Side-chain substitutions in a nanobody against a Chloroflexota DUF3467 protein

The site on this DUF3467 domain-containing protein from a Chloroflexota bacterium poses a problem of mixed chemistry. Helices and strands place aromatic and aliphatic side chains beside charged groups, amides and backbone. A binder has to cover the nonpolar surface without burying polar groups that then lack a partner. All structures and outcomes here are computed, so even a plausible effect on binding remains an unmeasured prediction.

Target sequence: MEADPELITIVEGPPPEFRTVNDEWMYSLLDSARPFFISLCQVRSLKGQILMERCQRTWHAQRSIHLDFPTMSGLRKQLEIVAAKYEALPEGDLLNLWVRHQPQDIQDNMPRRADEDEA

Starting nanobody: DVQLVESGGGLVQPGGSLRLSCAASGRSISGFIMGWFRQAPGKAREFVVAIYSDGSTDDAVSLEGRFTISRDNAKNTVYLQINSLRPEDTAVYYCASRELFIPRLPLRPQNFDYWGQGTLVTVSS

A model of the two together, with the target as the first chain:
Amino acid sequence: MEADPELITIVEGPPPEFRTVNDEWMYSLLDSARPFFISLCQVRSLKGQILMERCQRTWHAQRSIHLDFPTMSGLRKQLEIVAAKYEALPEGDLLNLWVRHQPQDIQDNMPRRADEDEA
Amino acid sequence: DVQLVESGGGLVQPGGSLRLSCAASGRSISGFIMGWFRQAPGKAREFVVAIYSDGSTDDAVSLEGRFTISRDNAKNTVYLQINSLRPEDTAVYYCASRELFIPRLPLRPQNFDYWGQGTLVTVSS
Repeated sequence: MEADPELITIVEGPPPEFRTVNDEWMYSLLDSARPFFISLCQVRSLKGQILMERCQRTWHAQRSIHLDFPTMSGLRKQLEIVAAKYEALPEGDLLNLWVRHQPQDIQDNMPRRADEDEA
Repeated sequence: DVQLVESGGGLVQPGGSLRLSCAASGRSISGFIMGWFRQAPGKAREFVVAIYSDGSTDDAVSLEGRFTISRDNAKNTVYLQINSLRPEDTAVYYCASRELFIPRLPLRPQNFDYWGQGTLVTVSS
């Protein structure tokens, strides 16, 4: 079904922060002919496992799911989620969402610190 | 970390059935992709079947639906039901888990994070 994509919507709180990541699994997802980036967005939610399962159902149905979020300017954007991980942590549950984007798509939300990404 | 321990392997006759278990410890597997792989003598480890956290499954088409995976999150355990066993099913069967769901990344051995030690299934008369 090629209707509207499924959404995970960030409604409240500050605009999300993204961190560009560079792991080996990402190379199988990137088109070498185009400049694509993958960035990580971490979301605290009591419904994190339900959201994770929704991602899985959507992907199993061969449909895309997008993160719907506000930018720092207040405009909303949607970026395709290409990987997800749910973590049950002692300090609270964490939903990790990796989004695929072009360099210009998240300039307001994507501070890039190369030295922070290379330990 | 997750530790995985397979059990239930053994000698069976062709046409028989066998149920393997994979007990997980260390962490809950409820959010993981869980899978079964097998390695026959002299062959590469190959995908058999996987189950996602929502209960959906993927299986290797060549196995013609004879392999069914299930999970019991309350027992932190995954099962493999093998029916209509054939001599070519003789292999060491491995349980594996992948925490990160990446839909475009294939279900290949190098893409799974934690592995059990394997349990041997021998199919012969």

Numbering is sequential along each chain and follows no antibody scheme. Residues belong to the nanobody unless marked as the target's. Each design is compared with the parent sequence, the best one at that point.

At the start, CDR2 lies against a target helix bearing Gln56, Arg57 and His60. In CDR3, Leu100 and Ile102 cover nonpolar surface around target Trp25 and Ala83, while Phe101 forms a backbone-to-backbone hydrogen bond with target Ala84.

With p.Ser53Lys in CDR2, predicted binding is weaker. Ser53 hydrogen-bonds to target Gln56, whereas the lysine design cannot be placed reliably on the target. A long, charged side chain probably cannot reproduce the close polar contact of serine, and the starting sequence remains the parent.

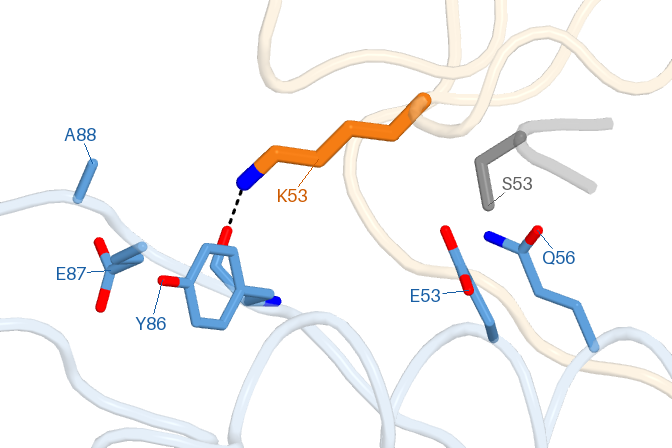
The p.Ser53Lys substitution near target Glu53, Gln56 and Tyr86, with the old side chain in gray, the new one in orange and target residues in blue. Only one of the repeated predictions is pictured each time, with dashes for its possible hydrogen bonds; only those that persist from model to model count as bonds in the text.

With p.Ser30Phe in CDR1, predicted binding is stronger. Ser30 has no persistent contact, but the phenyl ring rests against target Gln49, Glu53 and Tyr86. Covering the tyrosine and the nonpolar stems of the other side chains plausibly explains the gain. This design becomes the parent sequence.

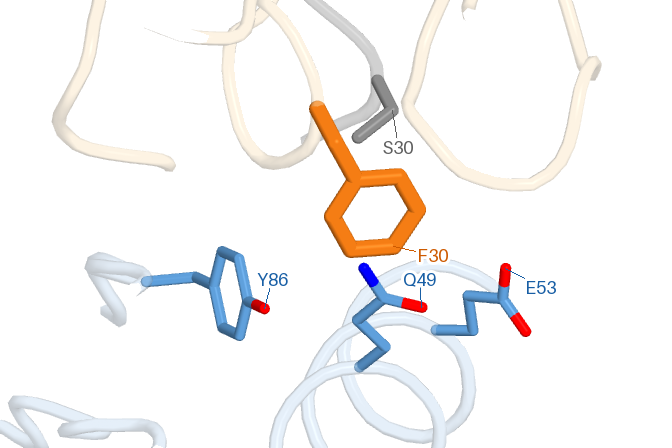
The p.Ser30Phe substitution with target Gln49, Glu53 and Tyr86.

The CDR3 substitution p.Arg104His leaves predicted binding essentially unchanged. Arg104 lies against target Leu29 but also near the like charge of target Arg100, while histidine only grazes target Trp59 and Gln62. Any relief of repulsion may be offset elsewhere, since Glu99 loses its salt bridge to target Lys85 and Leu100 leaves target Ala83. The parent is retained.

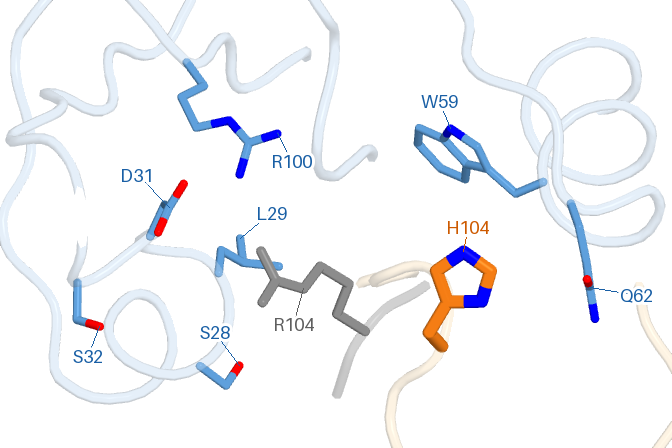
The p.Arg104His substitution with target Leu29, Trp59, Gln62 and Arg100.

Combining p.Phe30Tyr, p.Gly31Gln, p.Ser53Arg and p.Phe101Leu gives a poorer predicted binder. In the parent, Phe101 in CDR3 contacts target Gln56 and Trp59, and Gly31 in CDR1 sits near target Met52, Gln56 and Tyr86. The new complex is too uncertain to interpret. Another long cation at position 53 is a plausible liability, but no substitution is isolated, and the set is dropped.

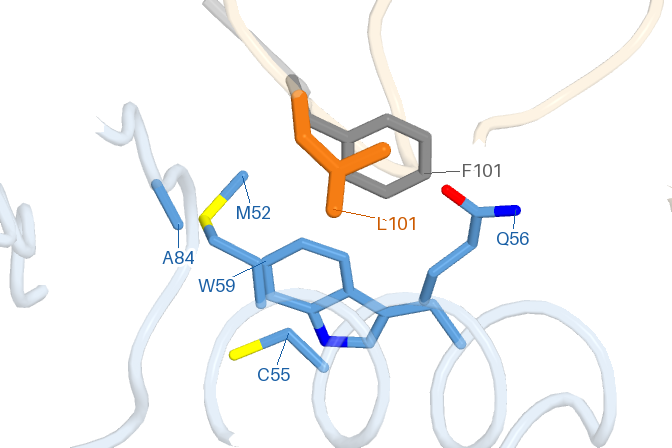
The p.Phe101Leu substitution with target Met52, Gln56, Trp59 and Ala84.

Computed binding goes down sharply with p.Arg27Pro, p.Phe30Trp, p.Tyr52Arg and p.Phe101Pro, and no dependable arrangement emerges. The parent rests Tyr52 of CDR2 against target His60 and pairs the Phe101 backbone with target Ala84. Proline lacks an amide hydrogen and restricts loop shape, so it could disrupt that pairing, although the other changes may contribute. None is kept.

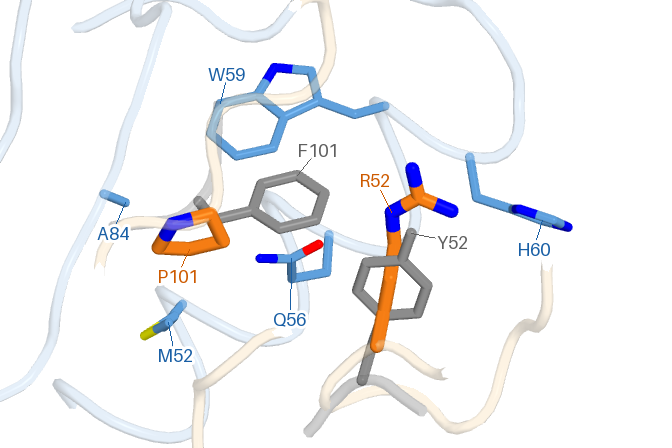
The p.Phe101Pro and p.Tyr52Arg substitutions with target Gln56, Trp59, His60 and Ala84.

The design carrying p.Phe30Thr, p.Ser53Ala, p.Leu100Tyr and p.Ile102Asp is a much poorer predicted binder. Leu100 normally fits against target Trp25, Ala83 and Trp98, with Ile102 also on target Trp25. The new contacts are unresolved. A bulkier ring and a carboxylate may suit this nonpolar patch badly, but the Phe30 ring and Ser53 hydroxyl disappear too, so the cause stays open and the parent stands.

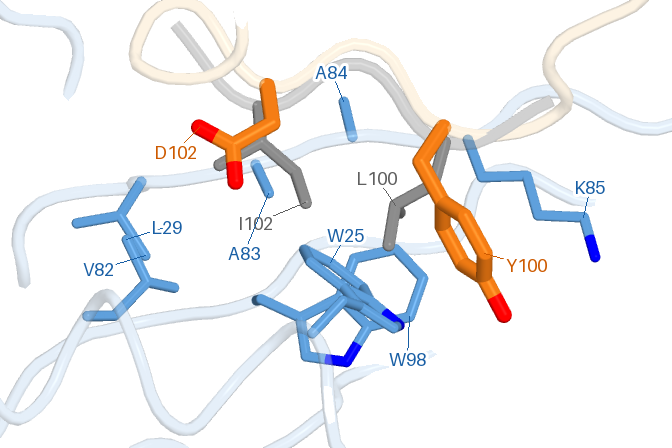
The p.Leu100Tyr and p.Ile102Asp substitutions with target Trp25, Ala83 and Trp98.

With p.Ser28Thr, p.Phe30Ser, p.Gly31Ala and p.Glu99Asn together, predicted binding is about the same. Position 28 in CDR1 stays uninvolved, and Ser30 and Ala31 make only marginal contacts. Asn99 still lies against target Lys85, losing both the salt bridge and the like-charge approach to target Glu87. The contacts do not clearly explain why giving up Phe30 costs so little here. The parent is unchanged.

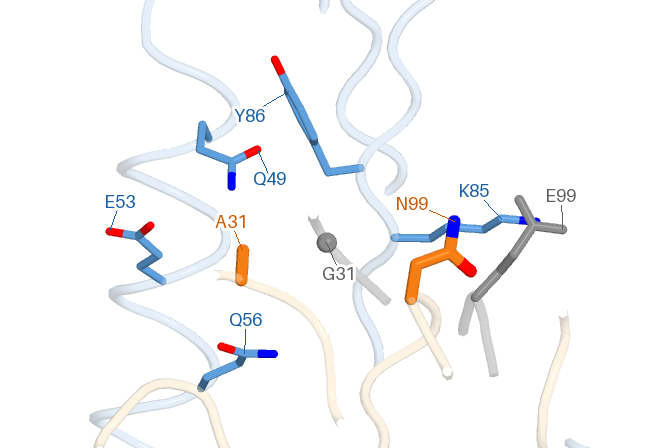
The p.Glu99Asn and p.Gly31Ala substitutions with target Gln49, Gln56, Lys85 and Tyr86.

On its own, p.Gly31Ala makes no appreciable difference to predicted binding. The added methyl group turns a glancing contact with target Tyr86 into a firmer one, but Phe30 loses target Glu53 and Leu100 loses target Ala83. These small changes may cancel, and the substitution is not adopted.

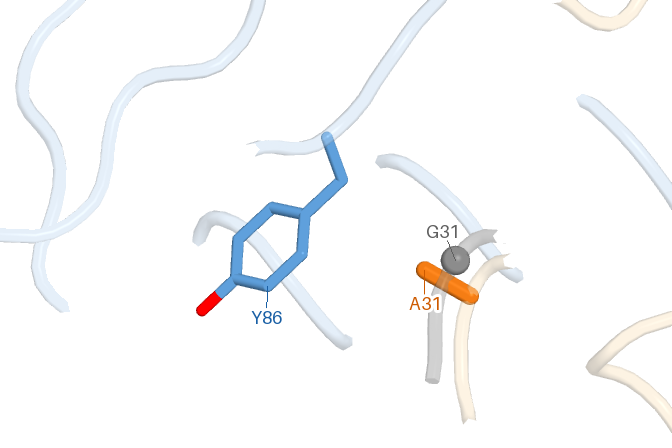
The p.Gly31Ala substitution with target Tyr86.

Predicted binding also holds level with p.Arg104Met. Methionine keeps the contact with target Leu29 and removes the positive charge near target Arg100, while Leu100 again slips off target Ala83. That repulsion therefore seems not to be a major limitation, and the parent keeps arginine.

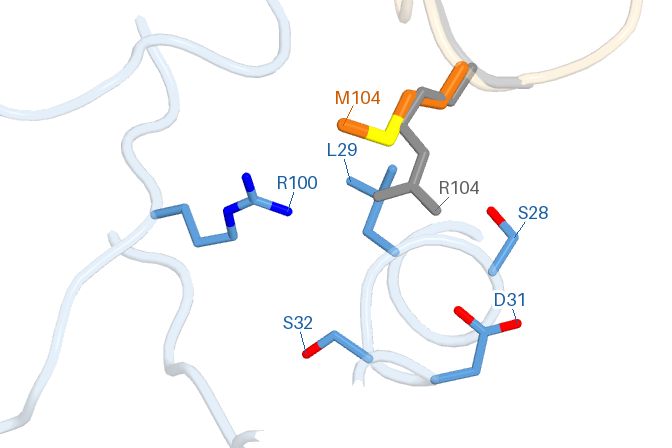
The p.Arg104Met substitution with target Leu29 and Arg100.

The p.Phe101Tyr design is an equivalent predicted binder. Tyrosine preserves the contacts with target Gln56 and Trp59 and the backbone bond to target Ala84, and adds contact with target Met52 and a hydrogen bond to target His60. The new bond may only repay the cost of taking the hydroxyl out of water, and Leu100 loses target Ala83. Phenylalanine stays.

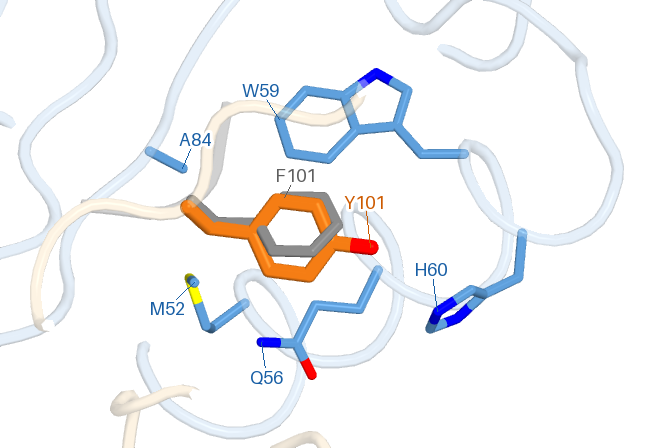
The p.Phe101Tyr substitution with target Met52, Gln56, Trp59, His60 and Ala84.

Predicted binding is reduced by p.Glu99Lys. Glutamate in this CDR3 position forms a salt bridge with target Lys85, and the lysine design has no well-defined placement. Because asparagine is tolerated in an earlier combination, bringing positive charges together is a likelier cause than losing the bridge. The substitution is discarded.

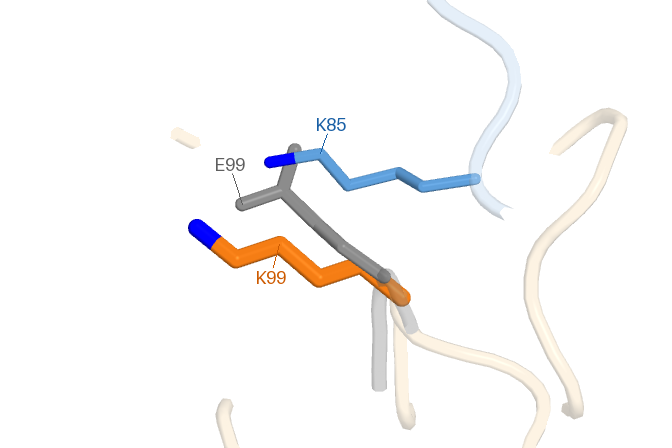
The p.Glu99Lys substitution with target Lys85.

With p.Asp58His in CDR2, computed binding hardly moves. Asp58 only brushes target His60, and histidine makes no lasting contact. The position appears peripheral, and the parent is retained.

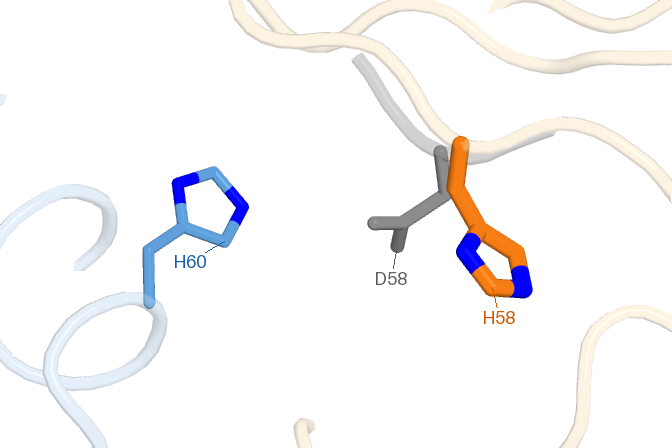
The p.Asp58His substitution with target His60.

With p.Phe30Leu, p.Gly31Ala, p.Tyr52Trp and p.Arg104His, predicted binding is greatly improved. Tyr52 contacts target His60, whereas the broader indole of Trp52 also reaches target Gln56, as Asp54 now does. Leu30, Ala31 and His104 only skim target Gln49, Tyr86 and Leu29, respectively, and Phe101 loses target Trp59. Closer seating of CDR2 on the helix is a reasonable explanation, particularly as the alanine and histidine are each neutral alone. However, neither Trp52 nor Leu30 is tested separately, and the changes may cooperate. All four enter the new parent sequence.

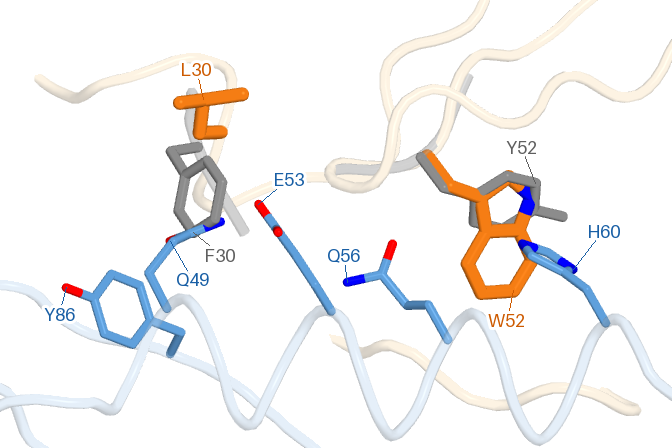
The p.Phe30Leu and p.Tyr52Trp substitutions with target Gln49, Glu53, Gln56, His60 and Tyr86.

Against this parent, p.Glu99Gln leaves predicted binding much as it is. Glutamine retains the contact with target Lys85 without the salt bridge. This supports the inference that a neutral polar side chain is sufficient here, although glutamate stays in the parent.

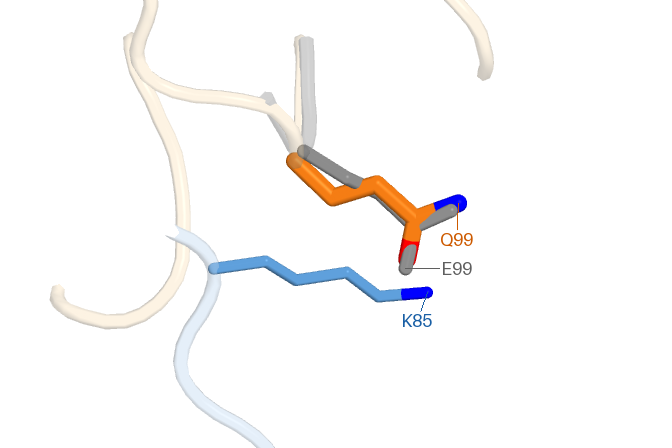
The p.Glu99Gln substitution with target Lys85.

Computed binding goes up with p.Ile102Ser in CDR3. Isoleucine lies against target Trp25 and Ala83. Serine gives up the tryptophan contact, keeps the alanine contact and hydrogen-bonds to the backbone of target Val82, against which His104 now settles. A small hydroxyl side chain apparently satisfies the strand backbone and lets the loop sit closer. The substitution is carried forward into the parent sequence.

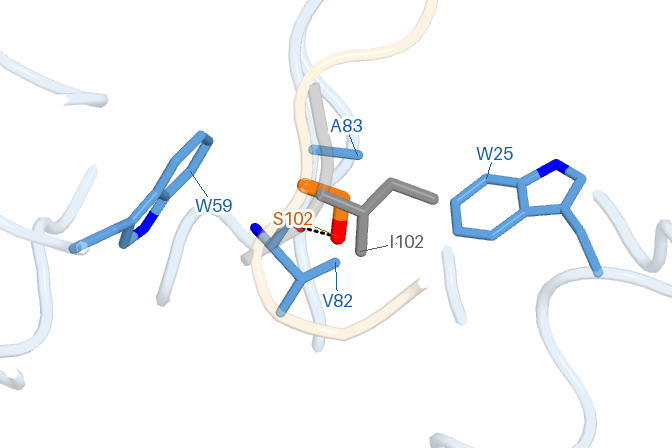
The p.Ile102Ser substitution with target Trp25, Trp59, Val82 and Ala83.

Predicted binding is far weaker with p.His104Phe. In the current parent, His104 fits against target Leu29 and Val82 and hydrogen-bonds through its backbone to target Ser28. The phenylalanine design cannot be positioned with any certainty. Arginine and methionine are tolerated in an earlier parent, so the difficulty may be fitting a larger, rigid, nonpolar ring into a now snug space. Histidine is kept.

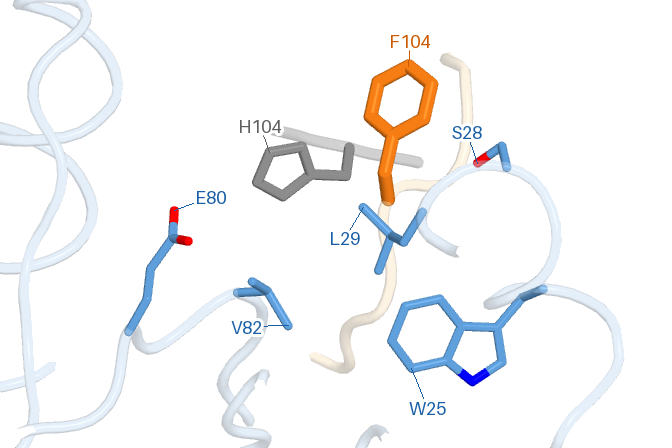
The p.His104Phe variant laid onto the parent's pose, with target Ser28, Leu29, Glu80 and Val82.

The CDR1 substitution p.Arg27Tyr has little effect on predicted binding. Arg27 makes only slight contact with target Tyr86, and tyrosine finds no regular partner. This side chain seems to contribute little, and the parent stands.

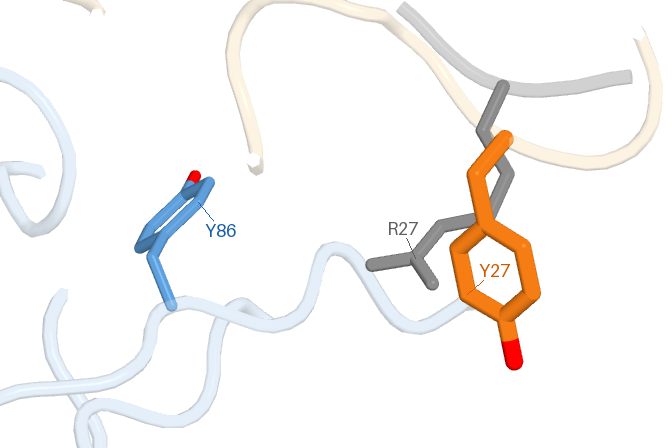
The p.Arg27Tyr substitution with target Tyr86.

Together, p.Ser53Arg, p.Ser56Thr, p.Leu100Phe and p.Phe101Met make predicted binding much weaker. Arg53 gains a salt bridge to target Glu53 but loses serine's hydrogen bonds to target Gln56, and Asp54 loses contact with target Glu53. Thr56 in CDR2 stays on target His60. Phe100 keeps target Trp25 and Trp98 but exchanges target Ala83 for Lys85, while Met101 keeps target Met52 and the backbone pairing but leaves target Gln56. The loss of contacts around that glutamine may matter most, though no single substitution can be blamed. The set is not adopted.

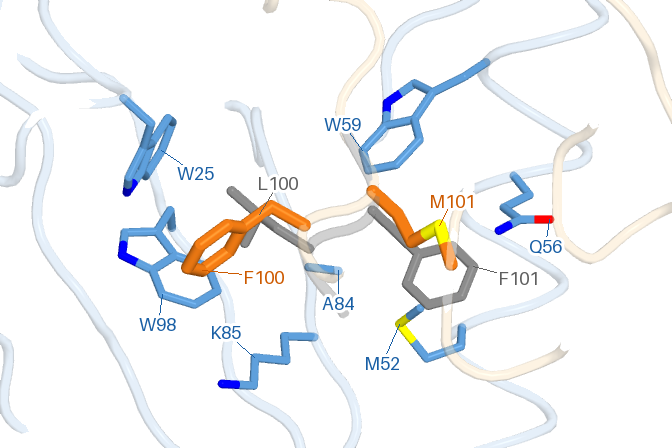
The p.Phe101Met and p.Leu100Phe substitutions with target Trp25, Met52, Gln56, Ala84, Lys85 and Trp98.

The best design overall differs from the start by p.Ser30Leu, p.Gly31Ala, p.Tyr52Trp, p.Ile102Ser and p.Arg104His. Its predicted binding is far stronger, and its interface is modelled with confidence.

Final nanobody: DVQLVESGGGLVQPGGSLRLSCAASGRSILAFIMGWFRQAPGKAREFVVAIWSDGSTDDAVSLEGRFTISRDNAKNTVYLQINSLRPEDTAVYYCASRELFSPHLPLRPQNFDYWGQGTLVTVSS

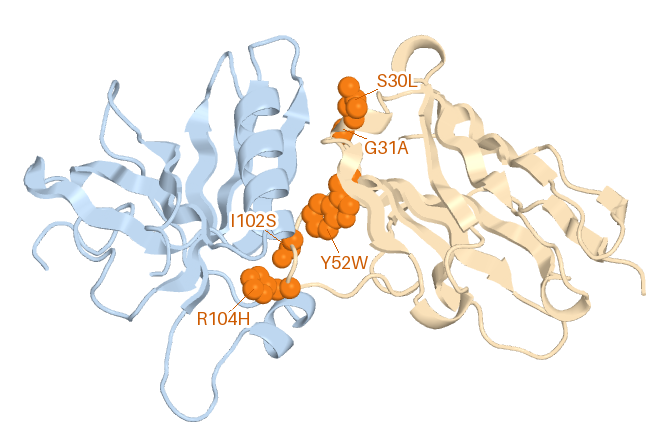
The whole final complex, with the target in pale blue, the binder in pale orange and the side chains that differ from the start as orange spheres.

On the helix around target Gln56, the predictions favor a broad aromatic at position 52 and a hydrogen-bonding serine at 53, supported by Asp54 against target Glu53, Gln56 and Arg57 and by Ser56 against target His60. Nearby, a nonpolar residue at 30 features in the improved designs, although the final Leu30 meets target Gln49 through a backbone hydrogen bond.

In CDR3, the predictions favor leucine at 100 against target Trp25, Ala83 and Trp98, and phenylalanine or tyrosine at 101 with its backbone paired to target Ala84. Position 102 does better with a small hydroxyl side chain that reaches the backbone of target Val82, and histidine at 104 fits beside target Leu29 and Val82. Pro103 and Leu105 add nonpolar contact with target Trp59 and Trp25, respectively. Position 99 accepts an acid or a neutral amide beside target Lys85, and positions 27 and 58 appear peripheral.

The predictions argue against lysine at 53 or 99 and phenylalanine at 104. Arginine at 53, nonaromatic residues at 101, larger rings at 100 and aspartate at 102 also merit caution, but they appear only in combinations, so their individual predicted costs are unknown.